# Designing a minibinder against a bacterial DUF7718 domain-containing protein

Target sequence: MPKKEYKYPLTDIDVLHISFETKGGKLVQFSIRYRALIQSRWRTVLGVDNWYGTPHKHVYHKNGKEYKFPIYMDSQSAFDSMKSDIAQRYEKIKENYLYAT

Starting minibinder: QSLREKIIKLAKKYEKEGSEKTLESLYSALLMAIQRDAEDSGMSYESILKLNELTEKRYKEAKKNGKIKTVKDVLKFIDDIADEVLNQ

Predicted complex (target, then binder):
């Protein structure tokens, strides 16, 4: 039942909100939320979690639309891969949030 | 650790270990690379979701039919999907 929550800053205006829970040393639940300061408001740009049983990526648009993509990895692999990917690609991810269709 | 670096590492691990789990991890990493390329090329998210569903369906069928046994098979499968996307 140990649950940890922390913020991992990328820049002054880009931050990851990370939570995870382990049982017996195994990752059972996690959430990564990339939040950015956009037009004076903190917005969730991208989310990754396994709340519904399997890892999923939640892609948000500035216009309020949300798209949900399965991640075909176990939860530990999904967590490690997505944390690293967001940390490396957050500028492109934010660009997609602002300008993609 | 970039996605490209992860793919190279998984391919090298397969050469040494040859495990089904490593092969599935390689497929997953390559599928993510295709999704990112489609996003970066301006494909709509509705179209990317359809591409995902089609790719996964075809991969499962290829595995069931014995066509996915090695790293080469996965790479060929992914290349074929990528070519199909780019040539539409």
């Amino acid at each position: 039942m140990p649950k940890k929550e922390y913020k991992y800053p990328l820049t002054d205006i880009d931050v990851l909100h990370i939570s995870f829970e382990t049982k017996g040393g195994k990752l059972v639940q996690f959430s990564i939320r990339y939040r950015a300061l956009i037009q004076s408001r903190w917005r969730t740009v991208l989310g990754v979690d396994n709340w519904y049983g399997t890892p999923h990526k939640h892609v948000y648009h500035k216009n309020g639309k949300e798209y949900k993509f399965p991640i075909y990895m176990d939860s530990q692999s999904a967590f490690d891969s997505m944390k690293s990917d967001i940390a490396q690609r957050y500028e492109k991810i934010k660009e997609n949030y602002l300008y993609a269709t | 650790q970039s996605l490209r670096e992860k793919i190279i590492k998984l391919a090298k691990k397969y050469e040494k270990e040859g495990s089904e789990k490593t092969l599935e991890s390689l497929y997953s990493a390559l599928l993510m690379a295709i999704q990112r390329d489609a996003e970066d090329s301006g494909m709509s998210y509705e179209s990317i979701l359809k591409l995902n569903e089609l790719t996964e369906k075809r991969y499962k069928e290829a595995k069931k039919n014995g066509k996915i046994k090695t790293v080469k098979d996965v790479l060929k499968f992914i290349d074929d999907i990528a070519d199909e996307v780019l040539n539409q």

All structures here were computed rather than measured, as was every judgment of whether a mutation strengthened, weakened or preserved binding.

## Helices 2 and 3 of the binder

The first trial was D40T/E56A. The binder's D40, in helix 2, formed a salt bridge with target R89 and lay against K92, while E56, in helix 3, rested on target Y72. For binding, the pair was predicted to be detrimental, and the starting sequence remained the working design. The variant could not be placed on the target with confidence, so its contacts were unknown. Losing a charge partner for R89 or shortening the side chain beside Y72 could each have been responsible.

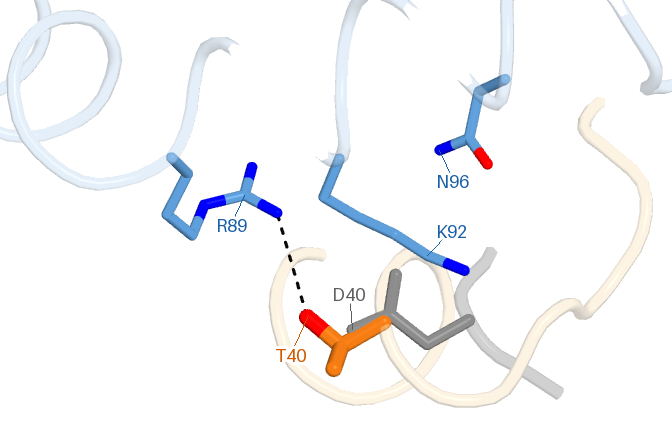
D40T beside target R89, K92 and N96, with the old side chain gray, the new one orange and target residues blue. Dashes in these pictures mark polar contacts in a single prediction; the text counts only contacts that most of the models share.

Next came E17T/S28G. E17, in helix 1, had no lasting contact with the target, whereas S28, in helix 2, donated a hydrogen bond to the backbone of target Y72 and sat against Y72 and M73. The binder showed a predicted gain in affinity, and both mutations entered the working design. T17 stayed clear of the target and G28 only grazed those two residues. Binder K21 now reached target D74, while binder Y45 lost touch with A100. Removing a side chain may have let helix 2 settle more comfortably against the Y72 loop, though T17 could have contributed indirectly.

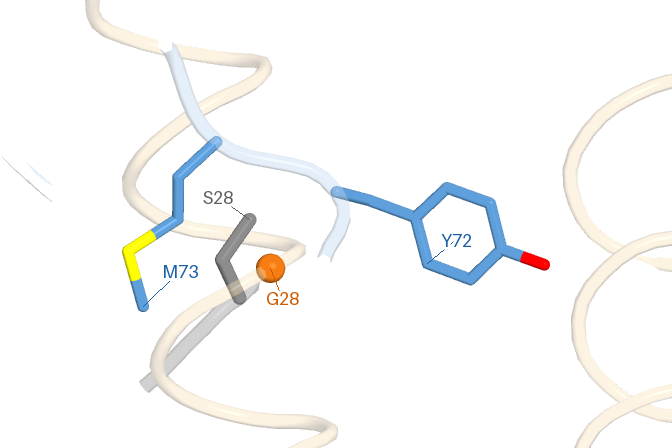
S28G beside target Y72 and M73.

In R36A/Y45E, the helix 2 arginine had been paired with target D85 but also pressed against the like-charged R89. Y45, in helix 3, covered target V59, Y67 and F69. Modelled binding was essentially unchanged, and neither mutation was kept. A36 still touched R89, and E45 retained Y67 and F69, lost V59 and hydrogen-bonded to target N96. Binder E39 gained a salt bridge to R89, and binder M32 met target S81. Relief of charge repulsion may have offset the lost D85 pairing and aromatic ring.

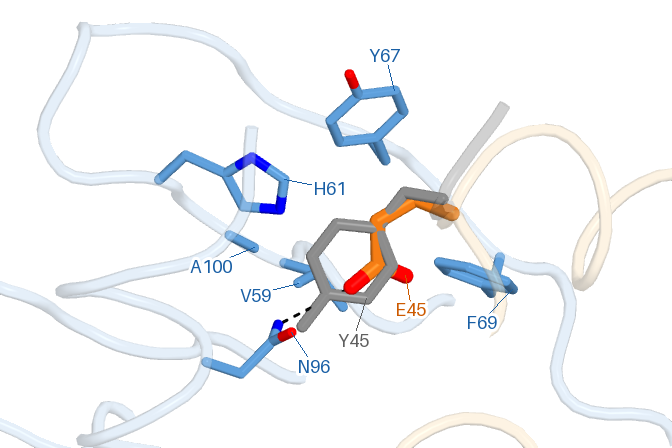
Y45E among target V59, H61, Y67, F69, N96 and A100.

E39S/S44E altered a helix 2 glutamate that formed a salt bridge with target K57 and a loop serine that brushed target T101. The calculations suggested weaker binding, so the working design stood. No reliable binding arrangement emerged. Serine could not have maintained the salt bridge, a plausible cost, but the new charge at position 44 might also have mattered.

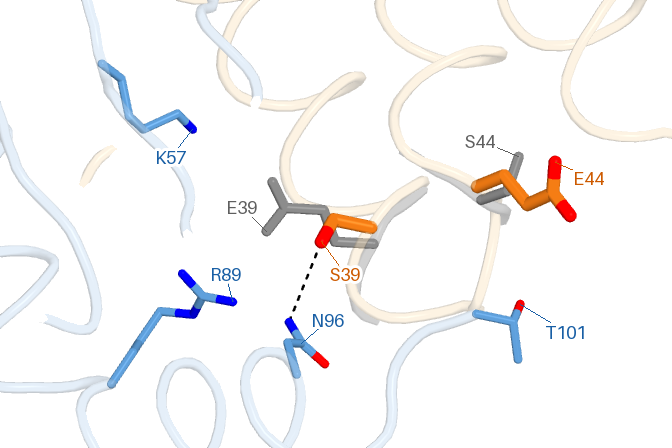
E39S/S44E with target K57, R89, N96 and T101.

## The N-terminus and the contacts around target Y72 and D74

Q1Y/G28R enlarged two residues. The binder's Q1 had only skimmed target S84, and G28 had done the same at Y72 and M73. The pair left the predicted hold on the target looser and was discarded. Y1 lay against target D80 and made a backbone hydrogen bond to S84, and R28 leaned on Y72, but binder K21 came away from D74. Together with the earlier glycine result, this hinted that bulk at position 28 held helix 2 off the loop, although Y1 could not be excluded as the cause.

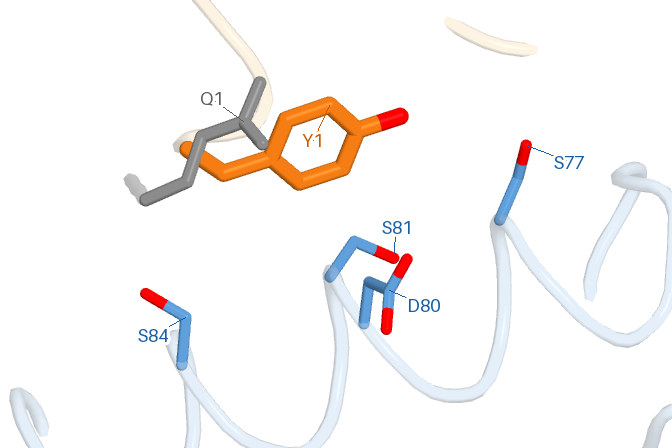
Q1Y near target S77, D80, S81 and S84.

S25N/R36N placed two asparagines in helix 2. S25 had hydrogen-bonded to target D74, and R36 still sat between an attractive D85 and a repulsive R89. Given these mutations, the model expected greatly improved binding, and both were carried forward. N25 hydrogen-bonded to the backbone and side chain of D74 and to target S77, and also touched M73. N36 hydrogen-bonded to both D85 and R89. An amide can donate and accept hydrogen bonds, which probably suited both sites, and at position 36 it served neighbors of opposite charge without repelling either. The trial did not separate the two contributions.

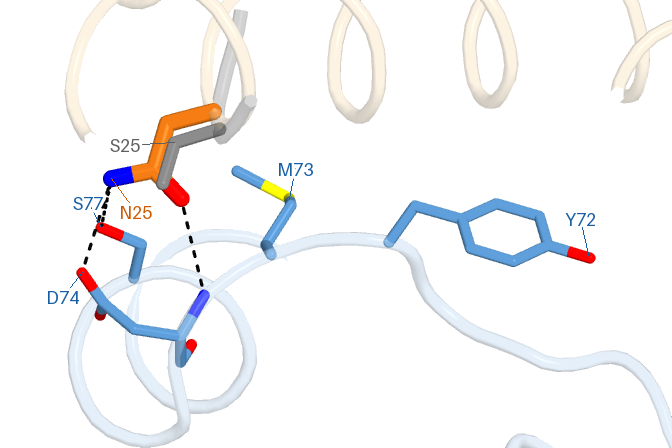
S25N with target Y72, M73, D74 and S77.

E56H was tried alone, replacing the helix 3 glutamate that rested on target Y72. As far as binding went, it was computed to be beneficial, and it joined the working design. H56 touched the same tyrosine, so the contact partner alone did not explain the gain. An imidazole ring may simply have made a better surface for an aromatic neighbor than a charged carboxylate did.

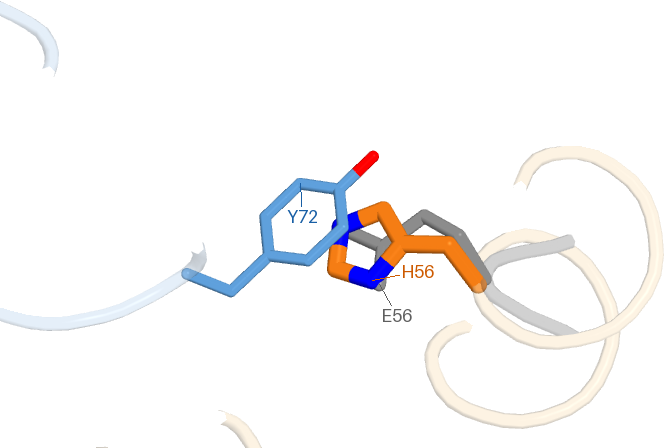
E56H beside target Y72.

K6T/N25L changed a helix 1 lysine that lightly touched target M73, S77, D80 and S81, along with the asparagine bonded to D74 and S77. The binder lost predicted affinity relative to the working design, and the pair was dropped. T6 made no persistent contact, and L25 lay against M73 with none of the hydrogen bonds. Binder K21 lost both its packing and its salt bridge with D74, which a new backbone hydrogen bond from binder Q1 to target S84 apparently did not make up for. Leucine is close to asparagine in size, so the likely problem was its lack of polar groups, with K6T a possible contributor.

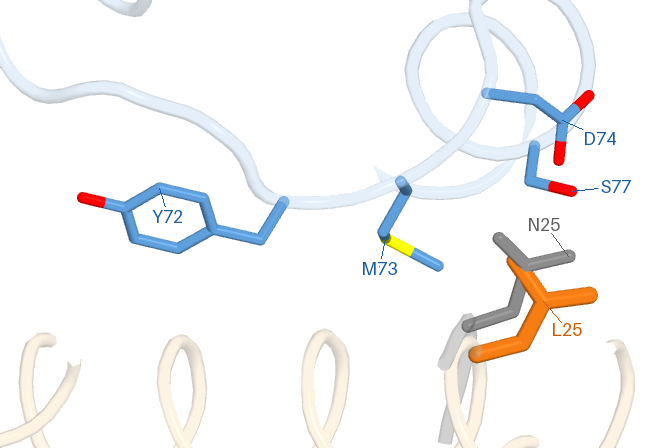
N25L with target Y72, M73, D74 and S77.

## Helix 4, the loops and the start of helix 2

L86F replaced a helix 4 leucine that had no stable contact with the target. When it was introduced, predicted binding stayed about the same, and it was not adopted. F86 did not engage the target either, and the larger ring was presumably tolerated away from the interface.

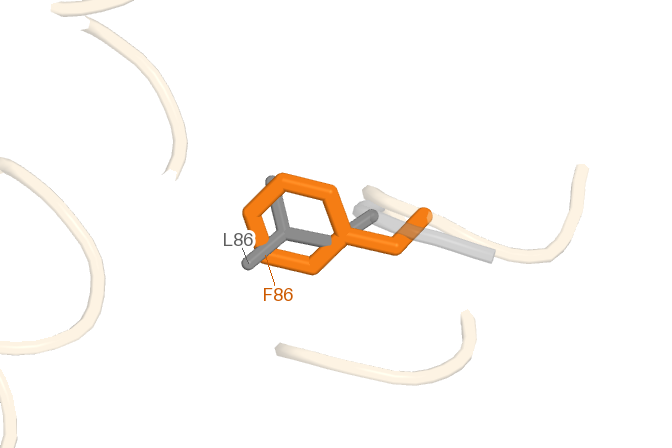
L86F, with no target residue close enough to be drawn.

E24P/S44E involved two marginal contacts, binder E24 in helix 2 with target Y72 and binder S44 with target T101. There was reason to expect weaker binding, and the working design was retained. P24 still grazed Y72, E44 had no regular partner, and binder K21 again lost its packing and salt bridge with D74. Proline lacks a backbone NH and may have disturbed this end of the helix. However, S44E had now appeared in two unfavorable pairs, so it remained a suspect too.

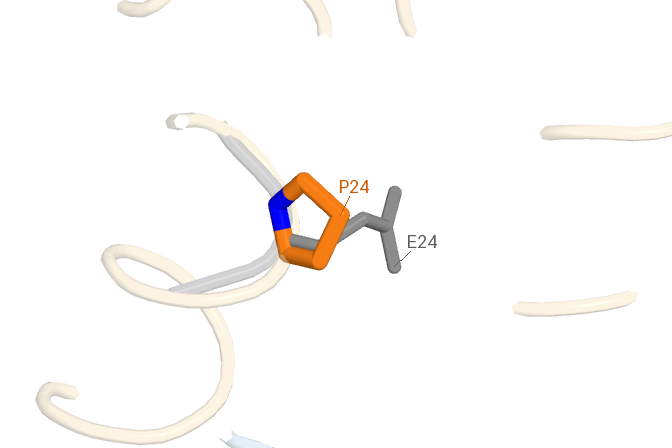
E24P, with no target residue near enough to be shown.

S2T/K13E changed a serine in the N-terminal loop that just reached target Q88 and a helix 1 lysine without a steady partner. The modelled hold on the target stayed much as it was, and neither was kept. T2 sat more fully against Q88, E13 remained out of contact, and binder D40 lost a hydrogen bond to target N96. These small shifts either cancelled or mattered little.

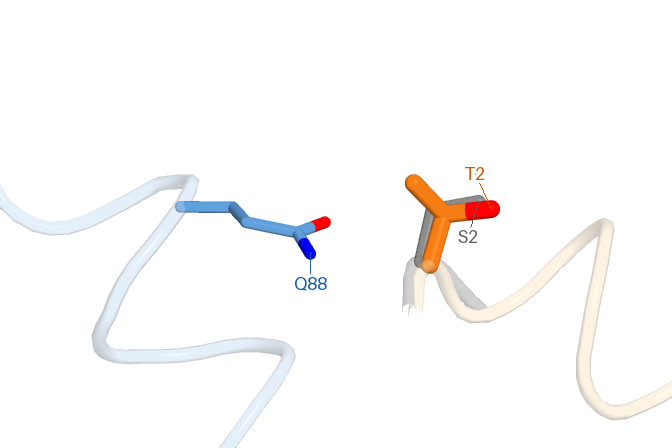
S2T beside target Q88.

N25S/I68L restored the original serine in place of the asparagine bonded to target D74 and S77, and swapped a loop isoleucine that did not engage the target. The model expected greatly diminished binding, and the variant was set aside. S25 only brushed M73 and S77, and L68 stayed off the interface. Binder K21 no longer lay against D74 and D40 lost its bond to N96, although M32 gained contact with target D85. Serine was probably too short to bridge D74 and S77. An effect of I68L on the fold was possible, but both replacements of N25 had now accompanied a predicted loss.

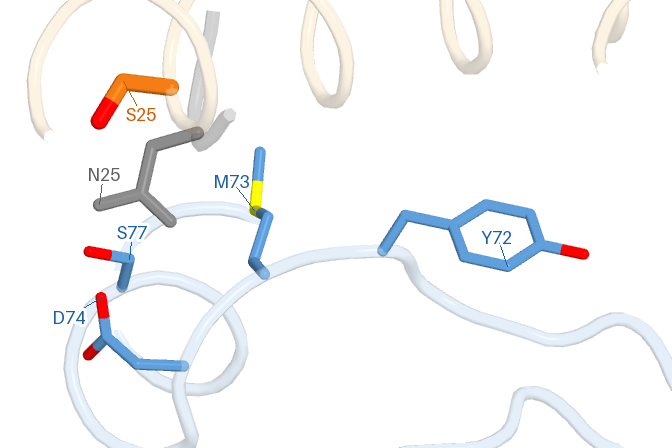
N25S with target Y72, M73, D74 and S77.

## The contacts with target Y67, F69, M82 and R89

S2T/L49E paired the N-terminal mutation near target Q88 with one in helix 3, where L49 lay against target Y67 and F69. For binding, the combination was predicted to be neutral, and it was not carried forward. This time T2 only skimmed Q88, while E49 kept both aromatic contacts. Binder E39 gained a salt bridge to target R89, and both E39 and D40 let go of N96. The methylene groups of glutamate may have supplied enough of the surface that leucine had offered.

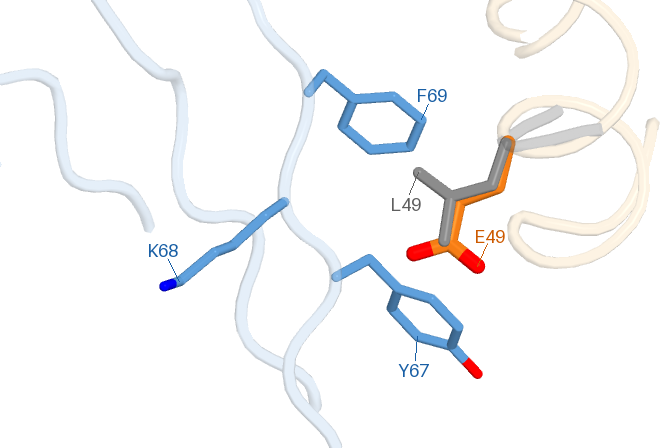
L49E with target Y67, K68 and F69.

In M32T/D73E, the binder's M32, in helix 2, had rested on target M82, and its D73, in helix 4, had no consistent contact. Predicted affinity was on a par with the working design, which stayed as it was. T32 made only glancing contact with target I71 and M82, and E73 remained uninvolved. Binder N25 and A29 gained packing against target S77 and M73 respectively, and binder Q35 hydrogen-bonded to K57, while E39 left N96. These adjustments may have compensated for the shorter side chain.

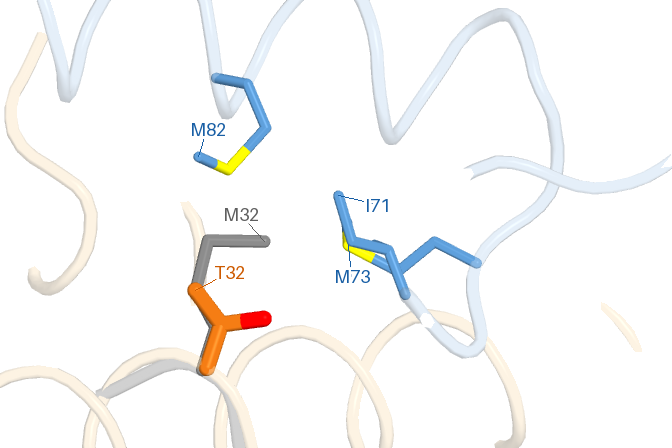
M32T with target I71, M73 and M82.

D40E/E46F lengthened the aspartate that contacted target R89, K92 and N96, and replaced a helix 3 glutamate that lay against and hydrogen-bonded to target Y67. Computed binding was essentially unchanged, so neither mutation was adopted. E40 kept the R89 salt bridge and the K92 contact but lost N96, and F46 hardly reached Y67. Binder L49 also left Y67 and E39 left N96, while binder Q1, M32 and E39 picked up target S84, S81 and K57 respectively. Preserving the negative charge beside R89 probably helped the interface absorb these exchanges.

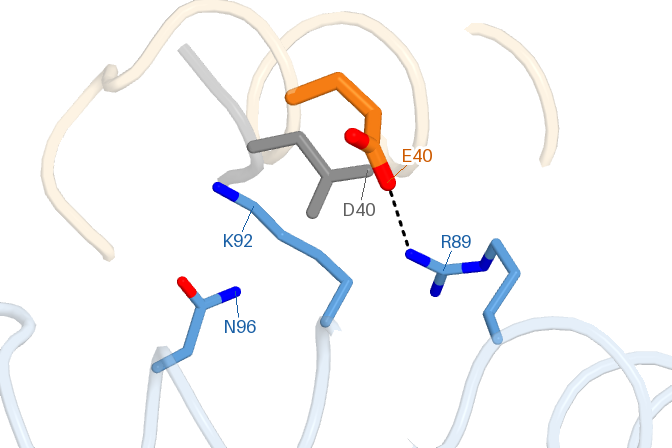
D40E with target R89, K92 and N96.

L49E was also tested alone, replacing the leucine against target Y67 and F69. The prediction was for neither stronger nor weaker binding, and leucine stayed. E49 again touched both rings, supporting the idea that this position did not need a wholly hydrophobic side chain.

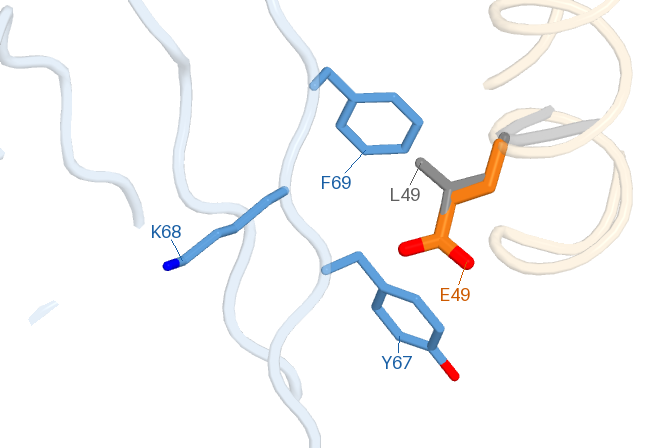
L49E on its own, with target Y67, K68 and F69.

## What this target wants from a binder

The best design carried E17T/S25N/S28G/R36N/E56H. It was predicted to bind far better than the starting design, and its interface was modelled with confidence.

Final minibinder: QSLREKIIKLAKKYEKTGSEKTLENLYGALLMAIQNDAEDSGMSYESILKLNELTHKRYKEAKKNGKIKTVKDVLKFIDDIADEVLNQ

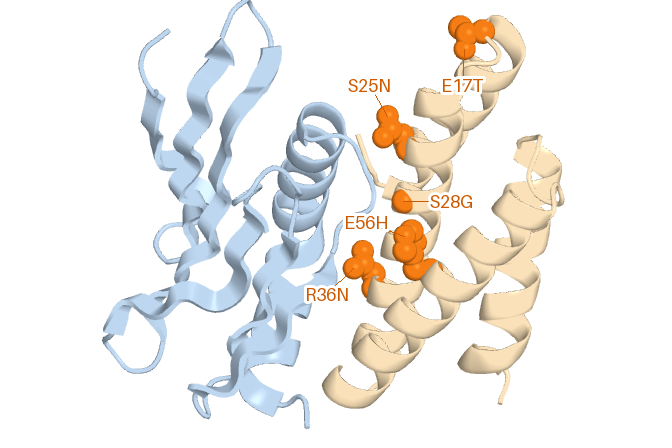
The whole final complex, with the target pale blue, the binder pale orange and the side chains that differ from the start as orange spheres.

The predictions favored a close, polar fit against the target's D74 loop, with asparagine at binder position 25 bonding to D74 and S77, K21 pairing with D74, and glycine at position 28. Beside target D85 and R89 they favored a neutral amide at position 36, with an acidic residue at 40 facing R89. Target Y72 was covered by binder Y27, L31 and H56, and the histidine was the only gain traced to a single mutation. Binder Y45, E46, I48 and L49 covered the Y67 and F69 patch, where substitution was better tolerated, as it was at M32.

The predictions argued against leucine or serine at 25, arginine at 28 and proline at 24, and against removing the acids at 39 and 40 or adding one at 44. Each of these warnings came from a paired mutation, so they are tentative, with the support strongest for keeping N25.